Client: A glutamate sits between two arginines on a helix of my target, a DUF1801 domain-containing protein from Actinomycetota, and my nanobody lies across it.

The target sequence is: MPSPKRIDVDDFYAQLPEIARPHLGQLRELCRASLPDAEEVLHWNQPAFVQDGTRLVALQAFGKHCSLRFPTRLFAEHRSRVEGVGYEAGEGFVKLPYDRGLPVDVLRSLVEARRQEYAATGAGW

The starting nanobody is: QVQLQESGGGLVQAGGSLRLSCAASERLFNLIGVGWFRQGPGKEREFAAAIQLVLGRTYYADSVKGRFTISRDNDKNTVYLQMNSLKPDDTAVYYCAARDQAISRSYYGEKNYNYWGQGTQVTVSS

Backbone model:
């Protein structure tokens, strides 16, 4: 029997609480622009950008912040840039509070670095 | 709730310039995009220009390309529409609109904008 259709990624954004809508929407726009060959899907109920079956980046929404996630190996090489512009980071992710603007240049550089890693090596998550 | 206030409209001779301003009650980083729509006498409201705020991408109707430039000042929470080489056909009420969701990829459709200003009149005399 066919499985029920999954809620598409647009439903994730449509159901965001008001506080989260601008930041998650901005991250979506940034990822769309930086990853033109990727498709956006739900993975573990979170948006992820996937190219040829390989997850490149993922987004998470929380109550007071969102996160942009990367493979831990890649993020470790760039973590100091994130912290240098005043944003908290964990293993494989940057924490993006809703009451501050996004560090767009740094985020674009991180997404581009992941795109380039994948283009050069095909590295998975 | 986002409130938008347009200013800068007025009467100008053909070939002249005006700059419209759209002041937002929220910081621009709380918005996805800002657009300008216009409604001429006896016409339906139409898209003129928009800016996607995260990367600064701009979008223009064919009728205004090369003559209008949209820009923003994040410190002033304001978006501008610089209108050069104005023609009588540019006569319209100009509305600022904002969106805080990125569901549709299109910046052209007015139904993608959920906050609207009251409008400012631009009249271009021949």
């Amino acid at each position: 029997m066919p499985s029920p259709k999954r809620i598409d990624v647009d439903d994730f954004y449509a159901q965001l609480p008001e506080i989260a809508r601008p930041h998650l929407g901005q991250l979506r726009e940034l990822c769309r622009a930086s990853l033109p060959d990727a498709e956006e899907v739900l993975h573990w109920n979170q948006p992820a950008f996937v190219q040829d079956g390989t997850r490149l980046v993922a987004l998470q929404a929380f109550g007071k912040h969102c996160s942009l996630r990367f493979p831990t190996r890649l993020f470790a090489e760039h973590r100091s840039r994130v912290e240098g512009v005043g944003y908290e980071a964990g293993e494989g992710f940057v924490k993006l509070p809703y009451d501050r603007g996004l560090p767009v240049d740094v985020l674009r550089s991180l997404v581009e670095a992941r795109r380039q890693e994948y283009a050069a090596t095909g590295a998975g998550w | 709730q986002v409130q938008l206030q347009e200013s800068g409209g007025g009467l100008v001779q053909a070939g002249g310039s005006l700059r419209l301003s759209c002041a937002a009650s929220e910081r621009l980083f709380n918005l996805i995009g800002v657009g300008w729509f216009r409604q001429g006498p006896g016409k339906e409201r139409e898209f003129a220009a928009a800016i996607q705020l995260v990367l600064g991408r701009t979008y223009y109707a064919d009728s205004v390309k090369g003559r209008f430039t949209i820009s923003r000042d994040n410190d002033k929470n304001t978006v501008y529409l610089q209108m050069n080489s104005l023609k009588p056909d540019d006569t319209a009420v100009y509305y600022c609109a904002a969106r805080d969701q990125a569901i549709s990829r299109s910046y052209y459709g007015e139904k993608n904008y959920n906050y609207w200003g009251q409008g400012t009149q631009v009249t271009v005399s021949s």

Consultant: That glutamate is the target's E29, flanked by R28 and R32, with each chain numbered sequentially rather than by an antibody scheme. All structures and binding outcomes here are computed, not measured. Each mutant is made from the best design so far and compared with it.

Client: What does Y to K at position 107, in CDR3, do?

Consultant: It is predicted to impair binding greatly. Y107 hydrogen-bonds to target E29 and rests against it, whereas the lysine mutant has no reliable placement. An opposite charge apparently cannot replace the ring and its hydroxyl.

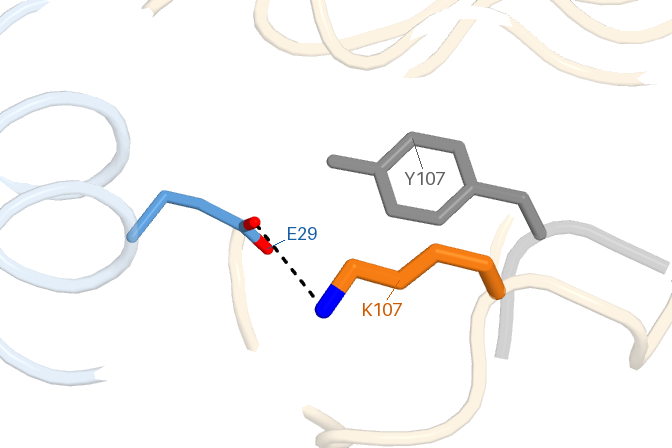
Y to K at position 107 beside target E29, with the old side chain gray, the new one orange and target residues blue. The close-ups each come from a single predicted structure, whose polar contacts are dashed; a bond that most other predictions lack is treated as absent in the text.

Client: And L to F at position 28, in CDR1?

Consultant: This is predicted to improve binding, so it is kept. Either side chain only grazes target Q26, but binder I103 gains a backbone hydrogen bond to target R28. The benefit may be indirect, through how the loops sit.

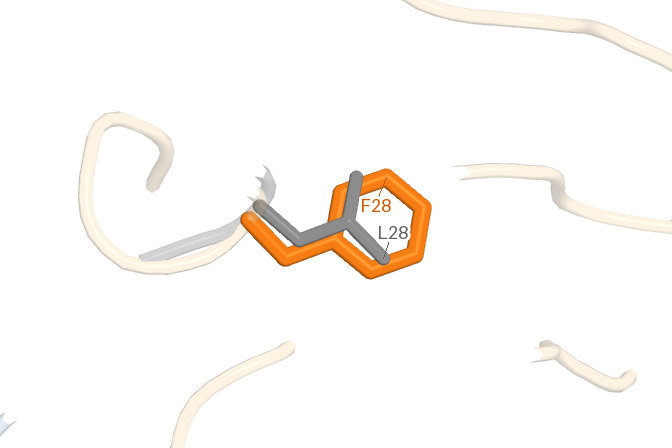
L to F at position 28, with no target residue near enough to draw.

Client: How about L to F at position 31 with Y to R at position 108?

Consultant: The mutant is more likely to bind, by the model, and both substitutions carry forward. CDR1 position 31 retains its backbone hydrogen bond to target Q26, and CDR3 position 108 makes no lasting contact either way. Binder Q52 and A102 stop packing against target E29, and I103 loses its new hydrogen bond. The contacts do not explain the gain, and neither substitution can be credited alone.

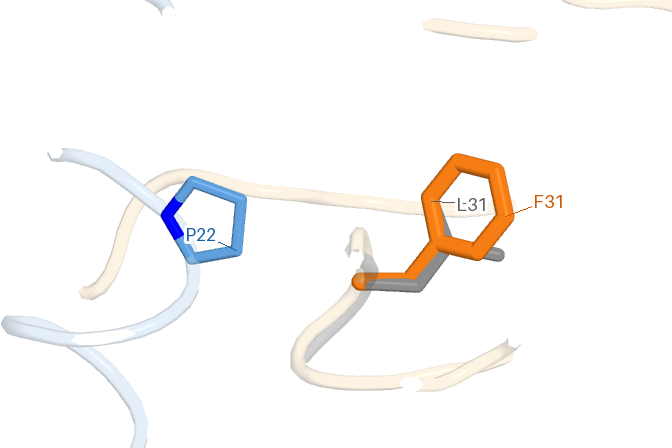
L to F at position 31, near target P22.

Client: What about L to P at position 55, in CDR2?

Consultant: By the model, that is far less likely to bind. Leucine lies against target R108, while proline meets E29, L30 and A33 instead, and binder D100 leaves target R21. Proline's restricted backbone may reshape the loop.

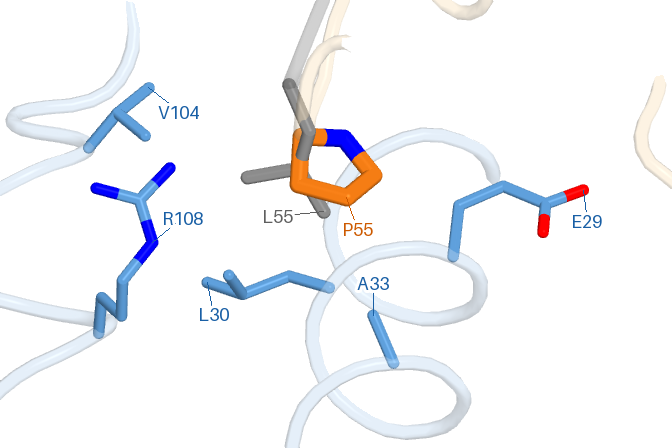
L to P at position 55, with target E29, L30, A33, V104 and R108.

Client: Suppose we take A to L at position 102, in CDR3?

Consultant: Binding is predicted to be strongly impaired. Alanine sits against target G25 and forms a backbone hydrogen bond to R28. Leucine keeps both and adds packing with R28 and E29, and binder Q52 regains packing on E29. However, binder I32, D100 and I103 lose target Q26, R21 and D10, respectively. The bulk probably pushes neighboring residues off the surface.

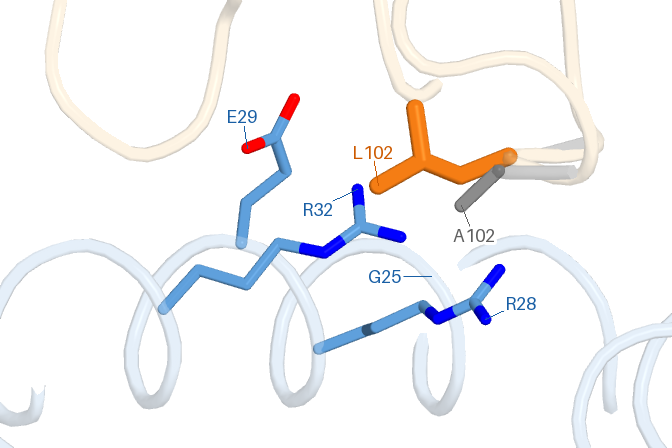
A to L at position 102, with target G25, R28, E29 and R32.

Client: And N to G at position 30 with R to W at position 105?

Consultant: The pair is predicted to impair binding severely, leaving no dependable pose. Beforehand, N30 in CDR1 just brushes target P22, and R105 in CDR3 lies against target R32 despite their shared charge. A looser loop or an oversized ring could be responsible.

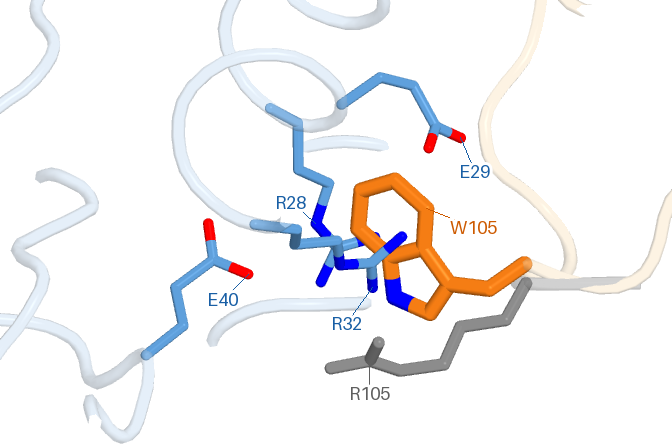
R to W at position 105, laid onto the earlier pose, with target R28, E29, R32 and E40.

Client: What happens with N to G at position 114, in CDR3?

Consultant: Predicted binding is about the same, so N114 stays. Neither residue holds a contact with the target, and binder Q52 regains packing against E29 without evident benefit.

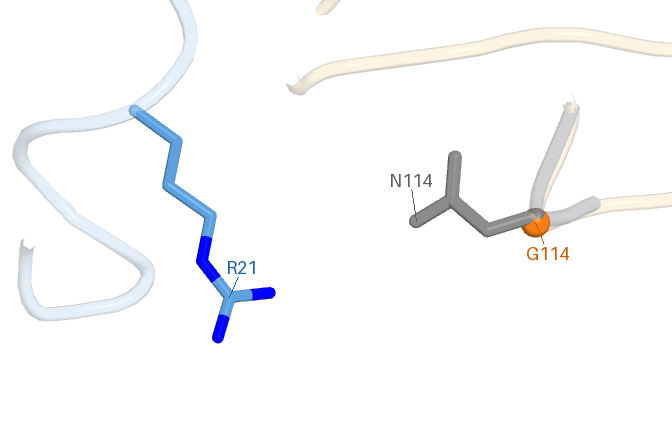
N to G at position 114, with target R21.

Client: What about F to V at position 29, in CDR1?

Consultant: This mutant is much less likely to bind, by the model. Phenylalanine nestles against target H23, D99, R100 and G101, while its backbone hydrogen-bonds to Q26. With valine, no convincing complex emerges. It is presumably too short to span that patch between helix and loop.

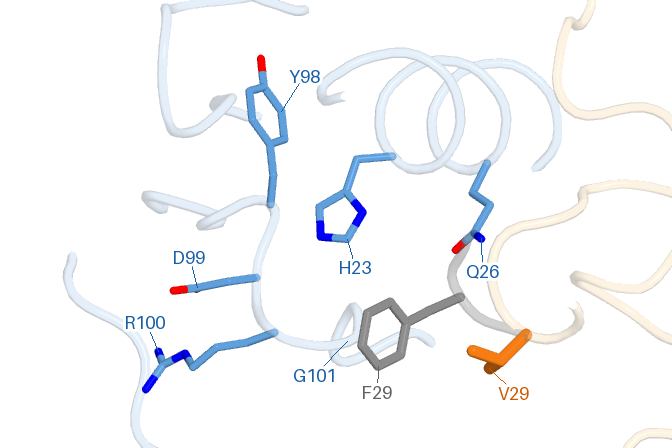
F to V at position 29, with target H23, Q26 and the loop from Y98 to G101.

Client: And Q to P at position 101, in CDR3?

Consultant: The substitution is predicted to impair binding sharply. Glutamine leans on target R21, but the proline mutant cannot be placed with confidence. Proline lacks a backbone NH and may distort the loop just ahead of binder A102.

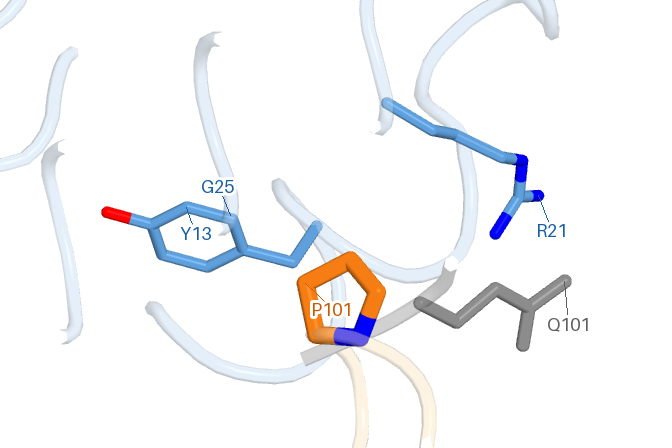
Q to P at position 101, with target Y13, R21 and G25.

Client: How does Q to N at position 101 fare with I to L at position 103?

Consultant: Predicted binding hardly changes, and neither is kept. The shorter asparagine loses target R21. Leucine touches target Y13 and A14, where isoleucine touches D10 and A14, and binder A102 regains E29. The R21 contact seems dispensable in this pairing, which suggests that proline's problem is its backbone.

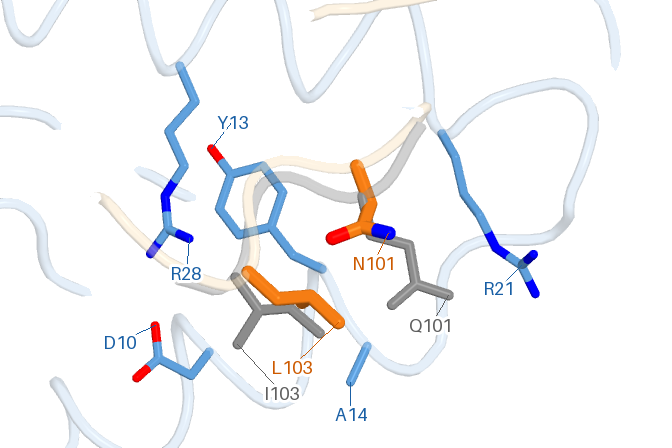
Q to N at position 101 and I to L at position 103, with target D10, Y13, A14, R21 and R28.

Client: What of A to V at position 102 with N to L at position 114?

Consultant: By the model, this is far less likely to bind. Valine keeps alanine's contacts and adds target Y13 and R21, and binder I103 also reaches Y13. But binder D100 and Q101 lose R21, and I32 loses target Q26. Position 114 still makes no stable contact. Crowding at 102 would fit the earlier leucine result, although the two substitutions are not separated.

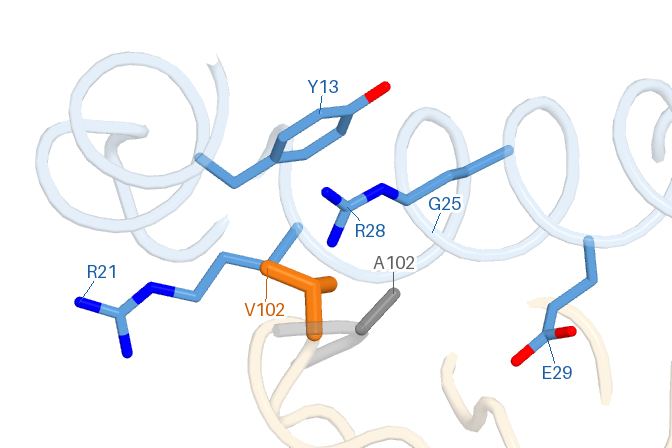
A to V at position 102, with target Y13, R21, G25, R28 and E29.

Client: And Y to N at position 107?

Consultant: It is predicted to impair binding heavily, and the pose becomes uncertain. Asparagine can donate a hydrogen bond, but probably lacks the reach and flat surface that tyrosine offers target E29. Lysine lacks that surface too.

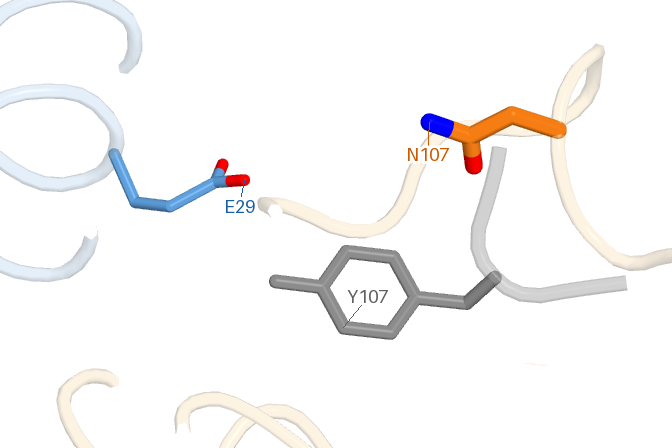
Y to N at position 107, laid onto the earlier pose, with target E29.

Client: What does Q to Y at position 52, in CDR2, give?

Consultant: A mutant much less likely to bind, by the model. In the best design so far, Q52 hydrogen-bonds to target E29. Tyrosine yields no trustworthy pose, perhaps because a rigid ring cannot fit where the slender amide does.

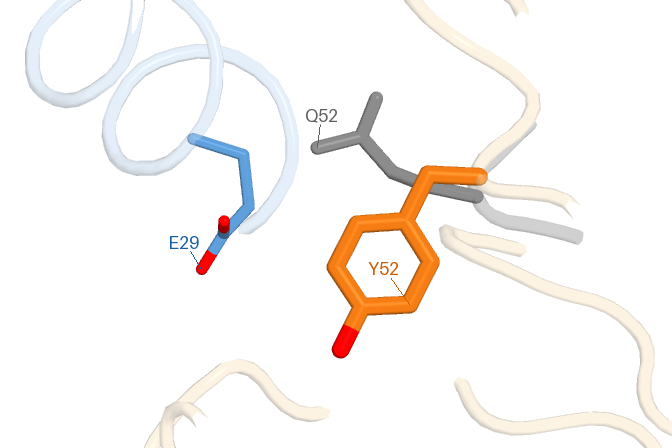
Q to Y at position 52, with target E29.

Client: How about N to S at position 114?

Consultant: That is predicted to improve binding, and it is retained. Like asparagine, serine has no persistent target contact. Binder Q52 gains packing against target E29, while I32 loses Q26. Glycine brings the same Q52 contact without benefit, so the contacts do not explain this result.

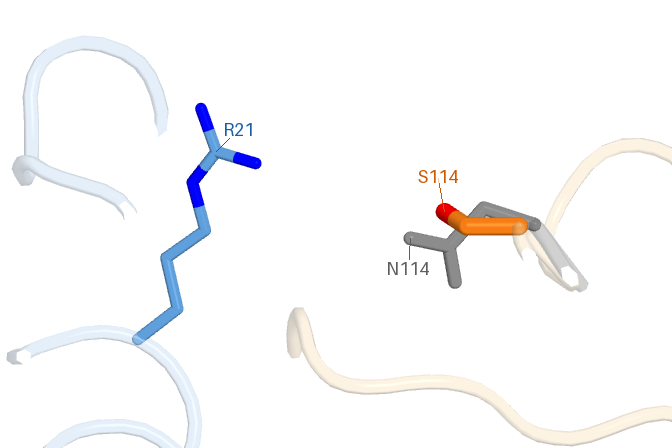
N to S at position 114, with target R21.

Client: And Q to H at position 52?

Consultant: Binding is predicted to be badly impaired. Glutamine now both hydrogen-bonds to target E29 and packs against it, while histidine leaves the placement unresolved. As with tyrosine, a ring seems a poor stand-in for the flexible amide.

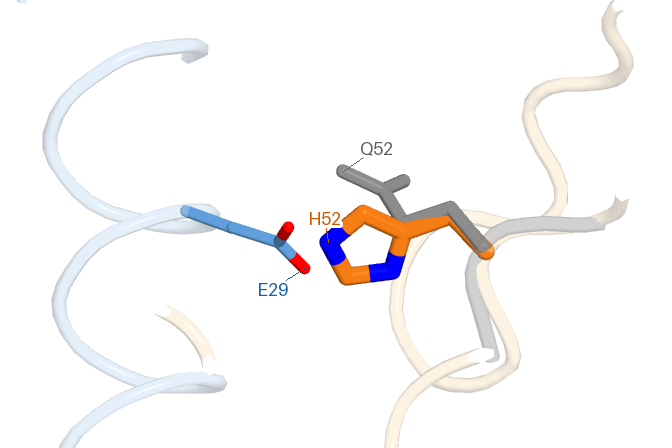
Q to H at position 52, laid onto the earlier pose, with target E29.

Client: Which design comes out best overall?

Consultant: The one with L to F at positions 28 and 31, Y to R at position 108 and N to S at position 114. By the model, it is far more likely to bind than the start, and its interface is confidently predicted.

Its sequence is: QVQLQESGGGLVQAGGSLRLSCAASERFFNFIGVGWFRQGPGKEREFAAAIQLVLGRTYYADSVKGRFTISRDNDKNTVYLQMNSLKPDDTAVYYCAARDQAISRSYRGEKNYSYWGQGTQVTVSS

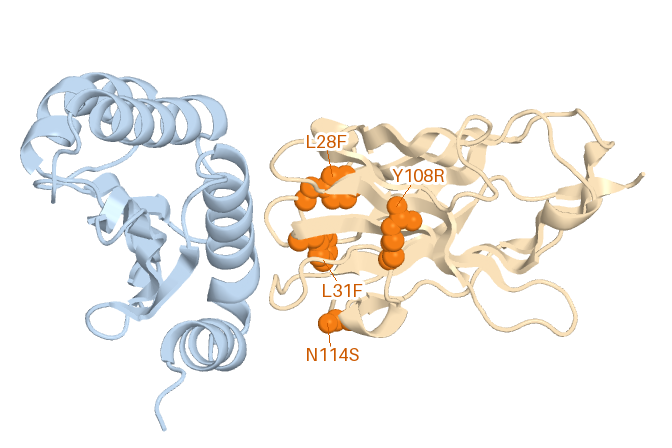
The whole final complex, with the target pale blue, the binder pale orange and side chains that differ from the start as orange spheres.

Client: So what does this target want from a binder?

Consultant: The predictions favor glutamine at binder position 52 and tyrosine at 107, both hydrogen-bonding to target E29. They favor a large aromatic at 29 against target H23 and the D99 to G101 loop, and a small alanine at 102 over target G25. Backbone hydrogen bonds from binder 29 and 31 to target Q26, and from 102 to R28, complete the core. Around it, binder I32, V54, L55 and I103 supply hydrophobic packing, and R105 lies against target R32.

The predicted gains come from positions whose side chains make little direct contact. The predictions argue against proline at 55 or 101, bulk at 102, rings at 52, and giving up the aromatic at 29 or 107, even for a complementary charge at the latter.